The target is acyl-CoA-binding protein 2 from Saccharomyces.

Target sequence: MVSQLFEEKAKAVNELPTKPSTDELLELYGLYKQATVGDNDKEKPGIFNMKDRYKWEAWEDLKGKSQEDAEKEYIAYVDNLIAKYSS

Starting minibinder sequence: PLSPQERMFDRLLGEPLNPTREILIPAGIREAAYFEELIRRKGGRLSRRERREMRRFIREAPEFLREYLRRRFGRLFQ

Structure prediction before any mutation:
Amino acid sequence: MVSQLFEEKAKAVNELPTKPSTDELLELYGLYKQATVGDNDKEKPGIFNMKDRYKWEAWEDLKGKSQEDAEKEYIAYVDNLIAKYSS
Amino acid sequence: PLSPQERMFDRLLGEPLNPTREILIPAGIREAAYFEELIRRKGGRLSRRERREMRRFIREAPEFLREYLRRRFGRLFQ
């Protein structure tokens, strides 16, 4: 169960003045899924669905991390991005 | 169905991660070669999981690869 702060930080990503890199977005995606769902329970997508494979791998890499820890890391990551791109 | 935040991720990731024919054709050919070698090594006795994976690969292939894959794998999946 994610906090209201987590929900606010999730919305803040869309409002960043600079689009985060692909790697940053995948890290955020993985943390988002780990925080909201928990461990990845989906089959790896087929090779022709490359975006879905990258997303799946970003989530799979976090397997074993608690939902609470993933939530905290997501919030911290968004705060770092806000600081990085606010200058 | 995707949440608003998941739709945001798809939107922001979309263009850099949407592959073209020039990327998909070699990837499809490499994957087909992988399955042919797997079949050869195992004398056609693939596991249930391996057969499911190969069928999914062929089924999910873009239209421009489907005839090639059907010819390459013949009647294996009739």

Nothing here is measured: every structure and every effect on binding is a computed prediction.

The first variant makes the edits L24M and P62V in the starting binder, which serves as the reference until a variant surpasses it. Together they are predicted to impair binding. In the reference, binder L24 in helix 2 and P62 in the loop after helix 3 both rest against target F48. The variant has no reliable pose, so disturbed packing around that ring is only an inference, and neither edit can be singled out.

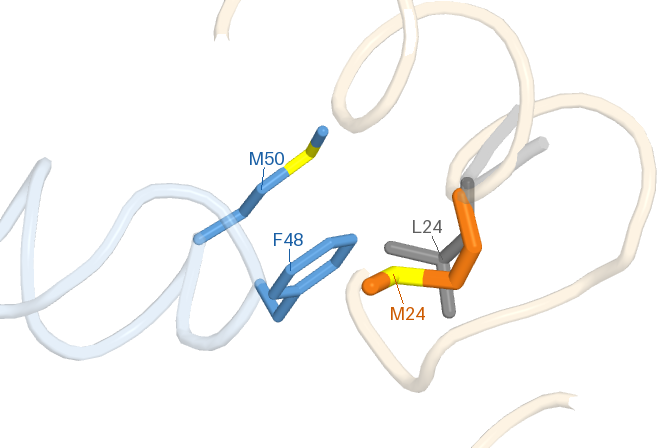
L24M near target F48 and M50, overlaid on the reference pose, with the old side chain gray, the new one orange and target residues blue. Only one of the repeated predictions is pictured each time, with dashes for its possible hydrogen bonds; a bond that most other predictions lack is treated as absent in the text.

For the variant with P16R, L17F, E31L and L65Y, the predicted affinity declines. Binder P16 in helix 1 originally grazes target T22, while the loop residue L17 lies against target T22, K51 and Y54. Binder E31 in helix 2 meets target I47, and L65 in helix 4 meets target F48. The edits touch several parts of the interface and leave the pose uncertain, so the cause is unresolved.

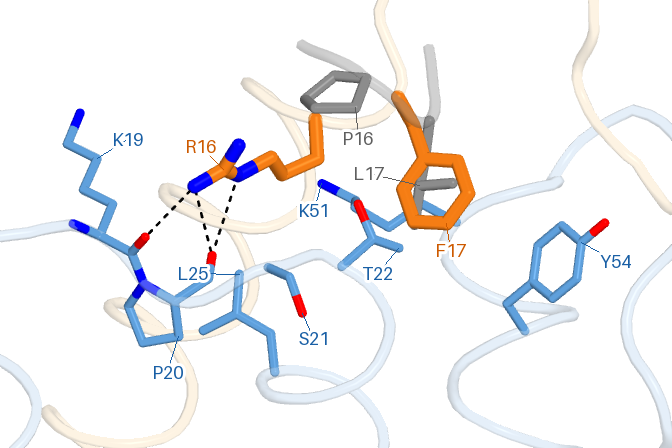
L17F and P16R beside target K19, T22, K51 and Y54.

Carrying Q5M, the binder is expected to attach about as firmly as the reference. In helix 1, methionine covers target A10 and Y32 just as glutamine does, although binder E6 stops packing against Y32. The side chains are similar in length, and the amide seems dispensable in this setting. The edit is not kept.

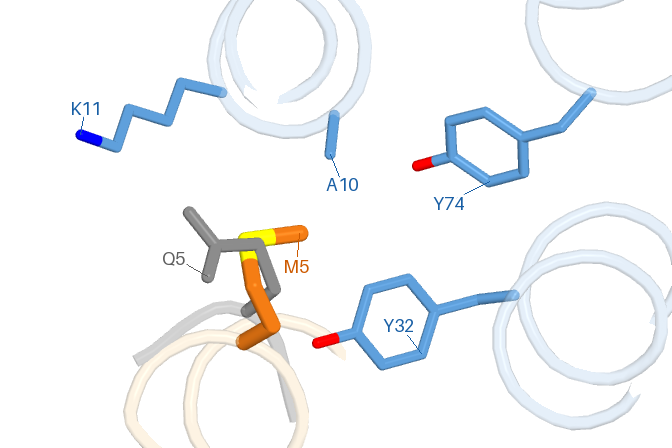
Q5M among target A10, K11, Y32 and Y74.

Given F9K and L12M, the variant is expected to fall far short of the reference in binding. Both sit in helix 1, where F9 nestles against target L28, Y29 and Y32, and L12 contacts target K19 and L25, with a backbone hydrogen bond to K19. No dependable pose emerges for the variant. Placing a charged lysine against leucine and tyrosines is a plausible cost, though L12M may contribute.

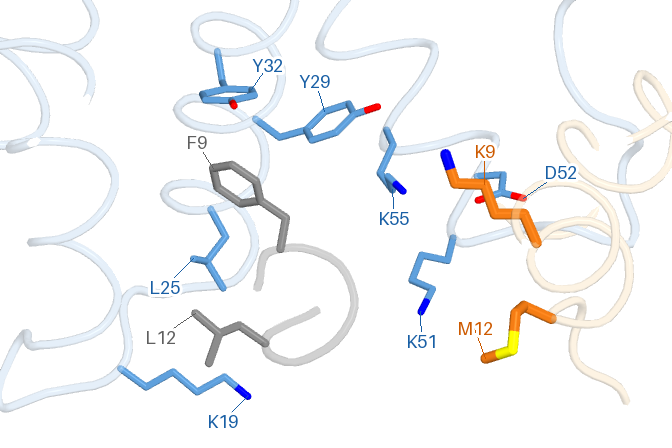
F9K and L12M overlaid on the reference pose, near target K19, L25, Y29 and Y32.

When introduced into this binder, P16L and A61V improve predicted binding. Where proline only brushes target T22, leucine packs against it, and valine keeps alanine's contact with target F48 from the loop after helix 3. Elsewhere, binder E15 gains a salt bridge to target K19 and binder L24 settles on target M50, while backbone hydrogen bonds from binder D10 and L12 disappear. Added nonpolar surface may fill the interface better, but the edits' shares cannot be separated. This variant becomes the reference.

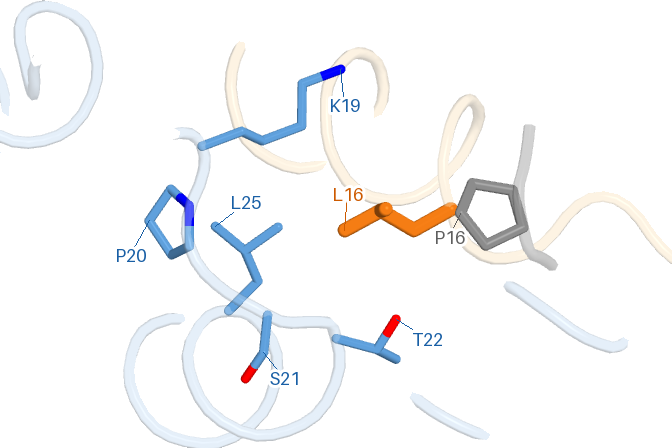
P16L beside target K19, T22 and L25.

For the V61F variant, the computed affinity drops. Phenylalanine still meets target F48, but binder P62 loses its hold on that ring and binder I23 leaves target M50. New salt bridges, from binder E31 to target R53 and binder R52 to target E43, do not compensate. The bulky ring probably displaces neighboring packing, and V61 stays.

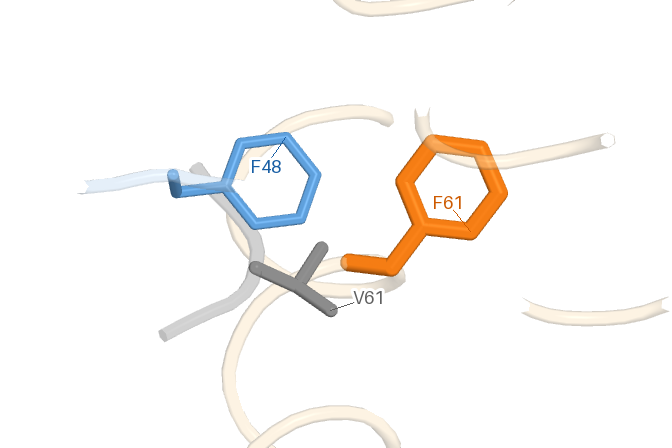
V61F beside target F48, with the reference overlaid on the variant's pose.

With L17P and E60D, the binder is predicted to attach less firmly. Proline gives up the contacts that L17 makes with target T22, K51 and Y54. In helix 3, E60 hydrogen-bonds to target N49, whereas aspartate, one carbon shorter, only skims F48 and N49. Binder L16 picks up target K51 as binder L13 loses it. Both edits shorten a side chain's reach, so either could explain the decline.

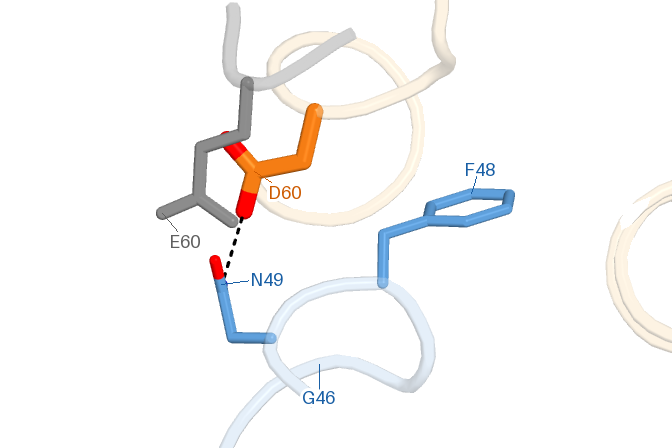
E60D near target G46, F48 and N49.

Given E6R and P62E, the variant is expected to bind far more weakly than the reference. Binder E6 in helix 1 lies against target Y32 and forms a salt bridge with K33, so arginine would turn attraction into repulsion. P62E puts a charge where proline touches the nonpolar ring of target F48. Both are plausible penalties, but the variant has no trustworthy pose in which to check them.

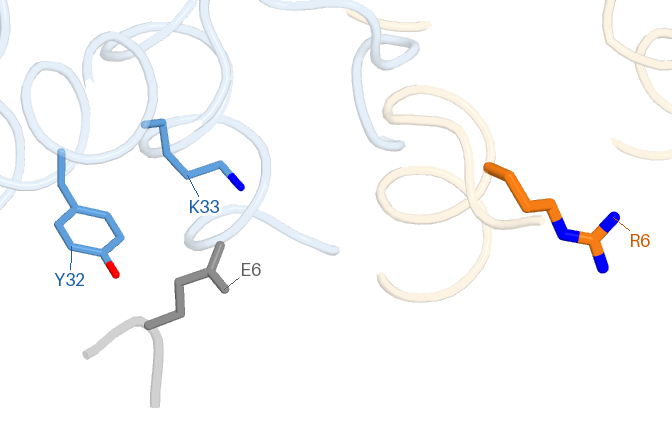
E6R overlaid on the reference pose, beside target Y32 and K33.

Introduced together, G14E and P62M severely impair predicted binding. Binder G14 in helix 1 makes only glancing contact with target K51, and P62 leans on target F48. Glutamate near lysine and methionine near a ring both look reasonable, yet the variant cannot be placed with confidence. Position 14 may lack room for a side chain, or the loop may need proline's rigidity.

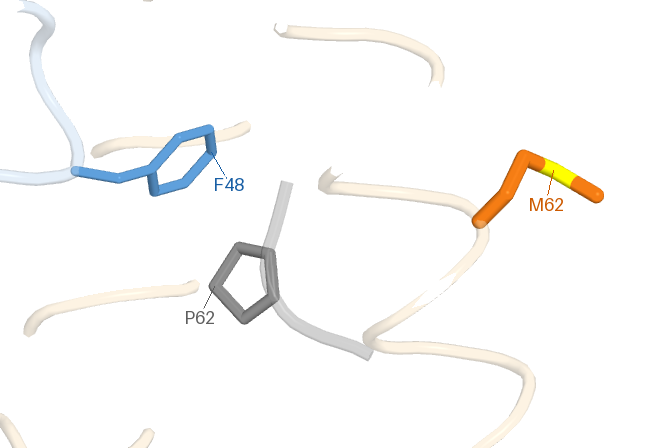
P62M overlaid on the reference pose, beside target F48.

For the variant with G14L and L24F, the modelled affinity falls steeply. Both edits add bulk, one where binder G14 approaches target K51 and the other where binder L24 rests on target M50. Crowding at either site could be responsible, although the pose is too uncertain to show it.

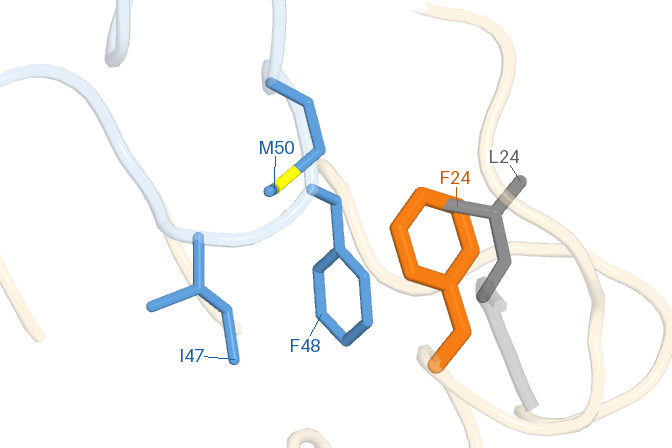
L24F near target I47, F48 and M50.

Carrying M8Y, L13Q, A27I and F57L, the binder is predicted to attach much less firmly. In helix 1 of the reference, M8 covers target V13 and N14, and L13 sits among target L25, L26, K51 and K55. Binder A27 in helix 2 lightly touches target I47 and M50, while F57 in helix 3 presses on target I47 and F48. Making the well-surrounded L13 polar is a likely cost, but with simultaneous edits and no reliable pose, that remains a guess.

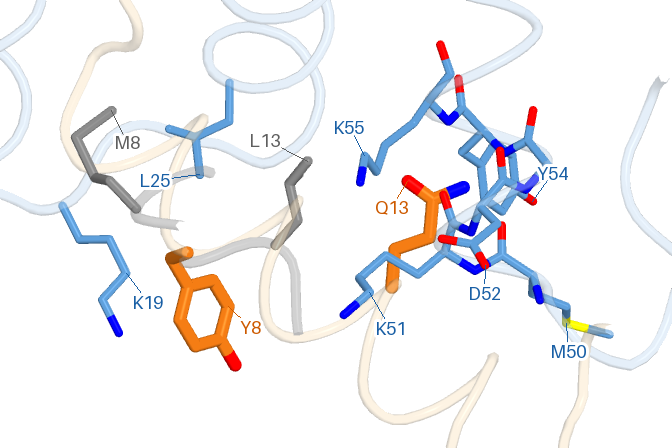
L13Q and M8Y overlaid on the reference pose, with target K19, L25, K51 and K55.

Given P62A alone, the variant is expected to fall short of the reference in binding. Alanine loses proline's contact with target F48 and finds no lasting replacement. Binder A27 gains packing on target M50, and the salt bridges seen with V61F return, again without making up the loss. This isolated edit suggests that proline matters, through its packing, its shaping of the loop, or both.

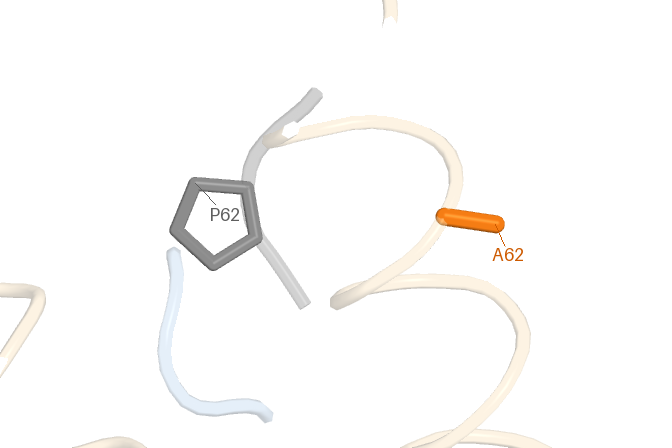
P62A, with the reference overlaid on the variant's pose and no target residue near enough to draw.

When introduced on its own, L24M improves predicted binding. Its direct contacts do not explain why, since leucine packs against target M50 and methionine only grazes F48 and M50. The benefit may lie along helix 2, where binder A27 now meets target I47 and binder R30 forms a salt bridge with target E57, despite nearing the positive target R53. The result also casts suspicion on P62V in the first variant, although the background differs. The reference now carries P16L, L24M and A61V.

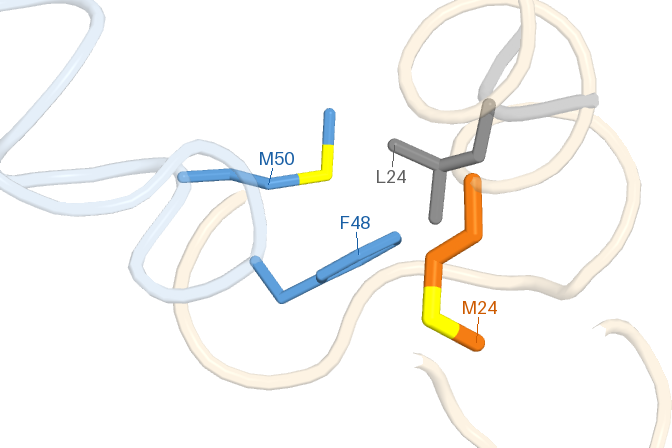
L24M near target F48 and M50, with the earlier binder overlaid on the variant's pose.

For Q5M made in this reference, the predicted affinity declines sharply. Methionine retains target A10 and Y32 and even reaches K11, but in helix 2, binder A27 loses target I47 and binder R30 parts from target E57 and R53. A shift in how the binder sits may be responsible, as the local contacts offer no explanation. An edit that is neutral in one background can be costly in another, and this variant is dropped.

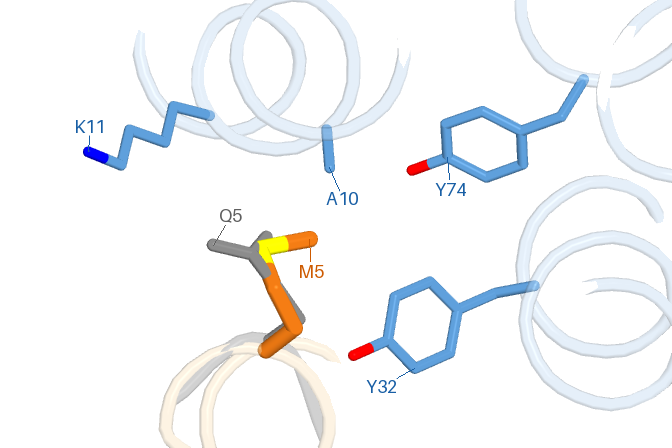
Q5M with target A10, K11, Y32 and Y74.

Carrying Q5M, F9V, I23T and I39L, the binder is expected to attach more firmly. Binder M5 keeps target A10 and Y32, while V9 packs against target L25 and Y29 in place of phenylalanine's L28, Y29 and Y32. In helix 2, T23 preserves the contact with target M50, and position 39 has no consistent target contact before or after. Binder R11 loses its hydrogen bond to target N14, and binder L17 and P19 lose target K51 and M50, respectively.

These contacts do not readily explain the gain. A smaller but still nonpolar residue at position 9 might let helix 1 settle in a way that accommodates M5, but no single edit can take the credit. All four pass into the new reference.

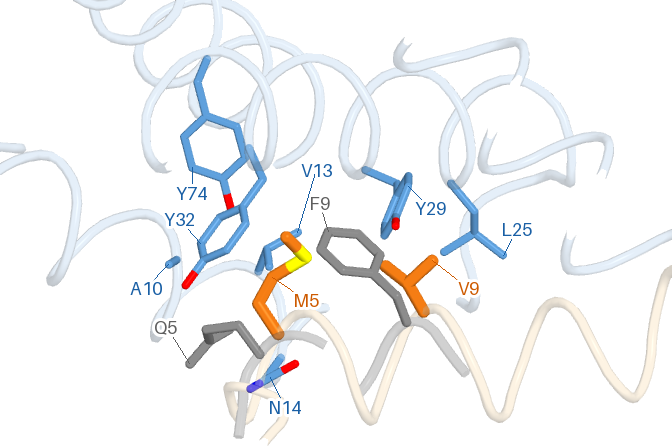
Q5M and F9V among target A10, L25, Y29 and Y32.

Given L17I and V61Y, the variant is expected to trail the reference in binding by a wide margin. Isoleucine keeps target T22 and Y54 and adds M50, and tyrosine still touches target F48. However, binder A27 comes away from target I47, and binder R30 moves from target R53. As with V61F, an aromatic ring at position 61 may be too large for the surrounding packing, though the different branching of I17 could also matter. Neither edit is kept.

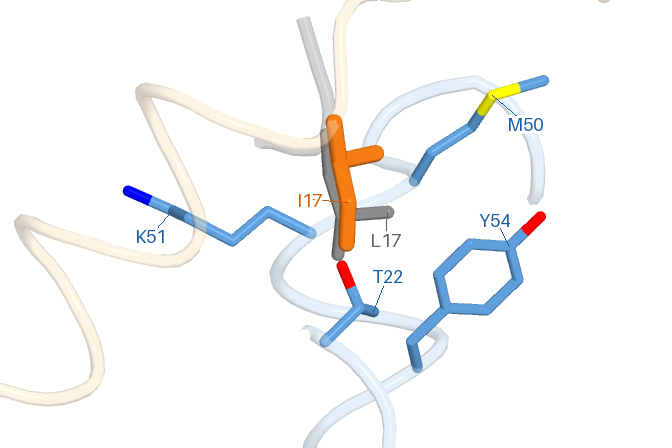
L17I beside target T22, M50, K51 and Y54.

The best design overall carries Q5M, F9V, P16L, I23T, L24M, I39L and A61V. It is predicted to bind far better than the starting binder, and its interface is modelled with confidence.

Final sequence: PLSPMERMVDRLLGELLNPTRETMIPAGIREAAYFEELLRRKGGRLSRRERREMRRFIREVPEFLREYLRRRFGRLFQ

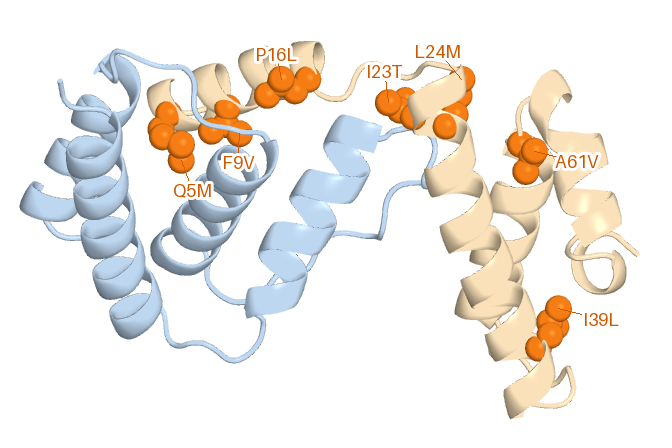
The whole final complex, with the target pale blue, the binder pale orange and side chains that differ from the start as orange spheres.

The predictions favor a binder that covers two regions of this target with closely fitted, mostly nonpolar side chains. On the target's helical face, binder M8, V9, L12 and L13 cover target V13, L25, L26 and Y29, while binder L16 and L17 extend the interface to target T22 and Y54. Position 9 appears to suit a nonpolar residue but need not be aromatic. Acidic residues complement the nearby target lysines, pairing binder E6 with K33, D10 with K51 and K55, and E15 with K19.

Around target I47, F48 and M50, the predictions favor flexible methionine at binder position 24, a compact residue such as valine at 61, and proline at 62. Binder T23, A27, F57 and L65 complete the packing, with salt bridges from binder R30 to target E57 and binder E31 to target R53 alongside.

They disfavor replacing P62 or placing an aromatic ring at 61. Less certainly, because those edits come in combinations, they also disfavor a positive charge at 6 or 9, a polar residue at 13, a large side chain at 14, phenylalanine at 24 and replacements for L17. Methionine at position 5 is favored only in some backgrounds, so it is best judged together with the rest of the sequence.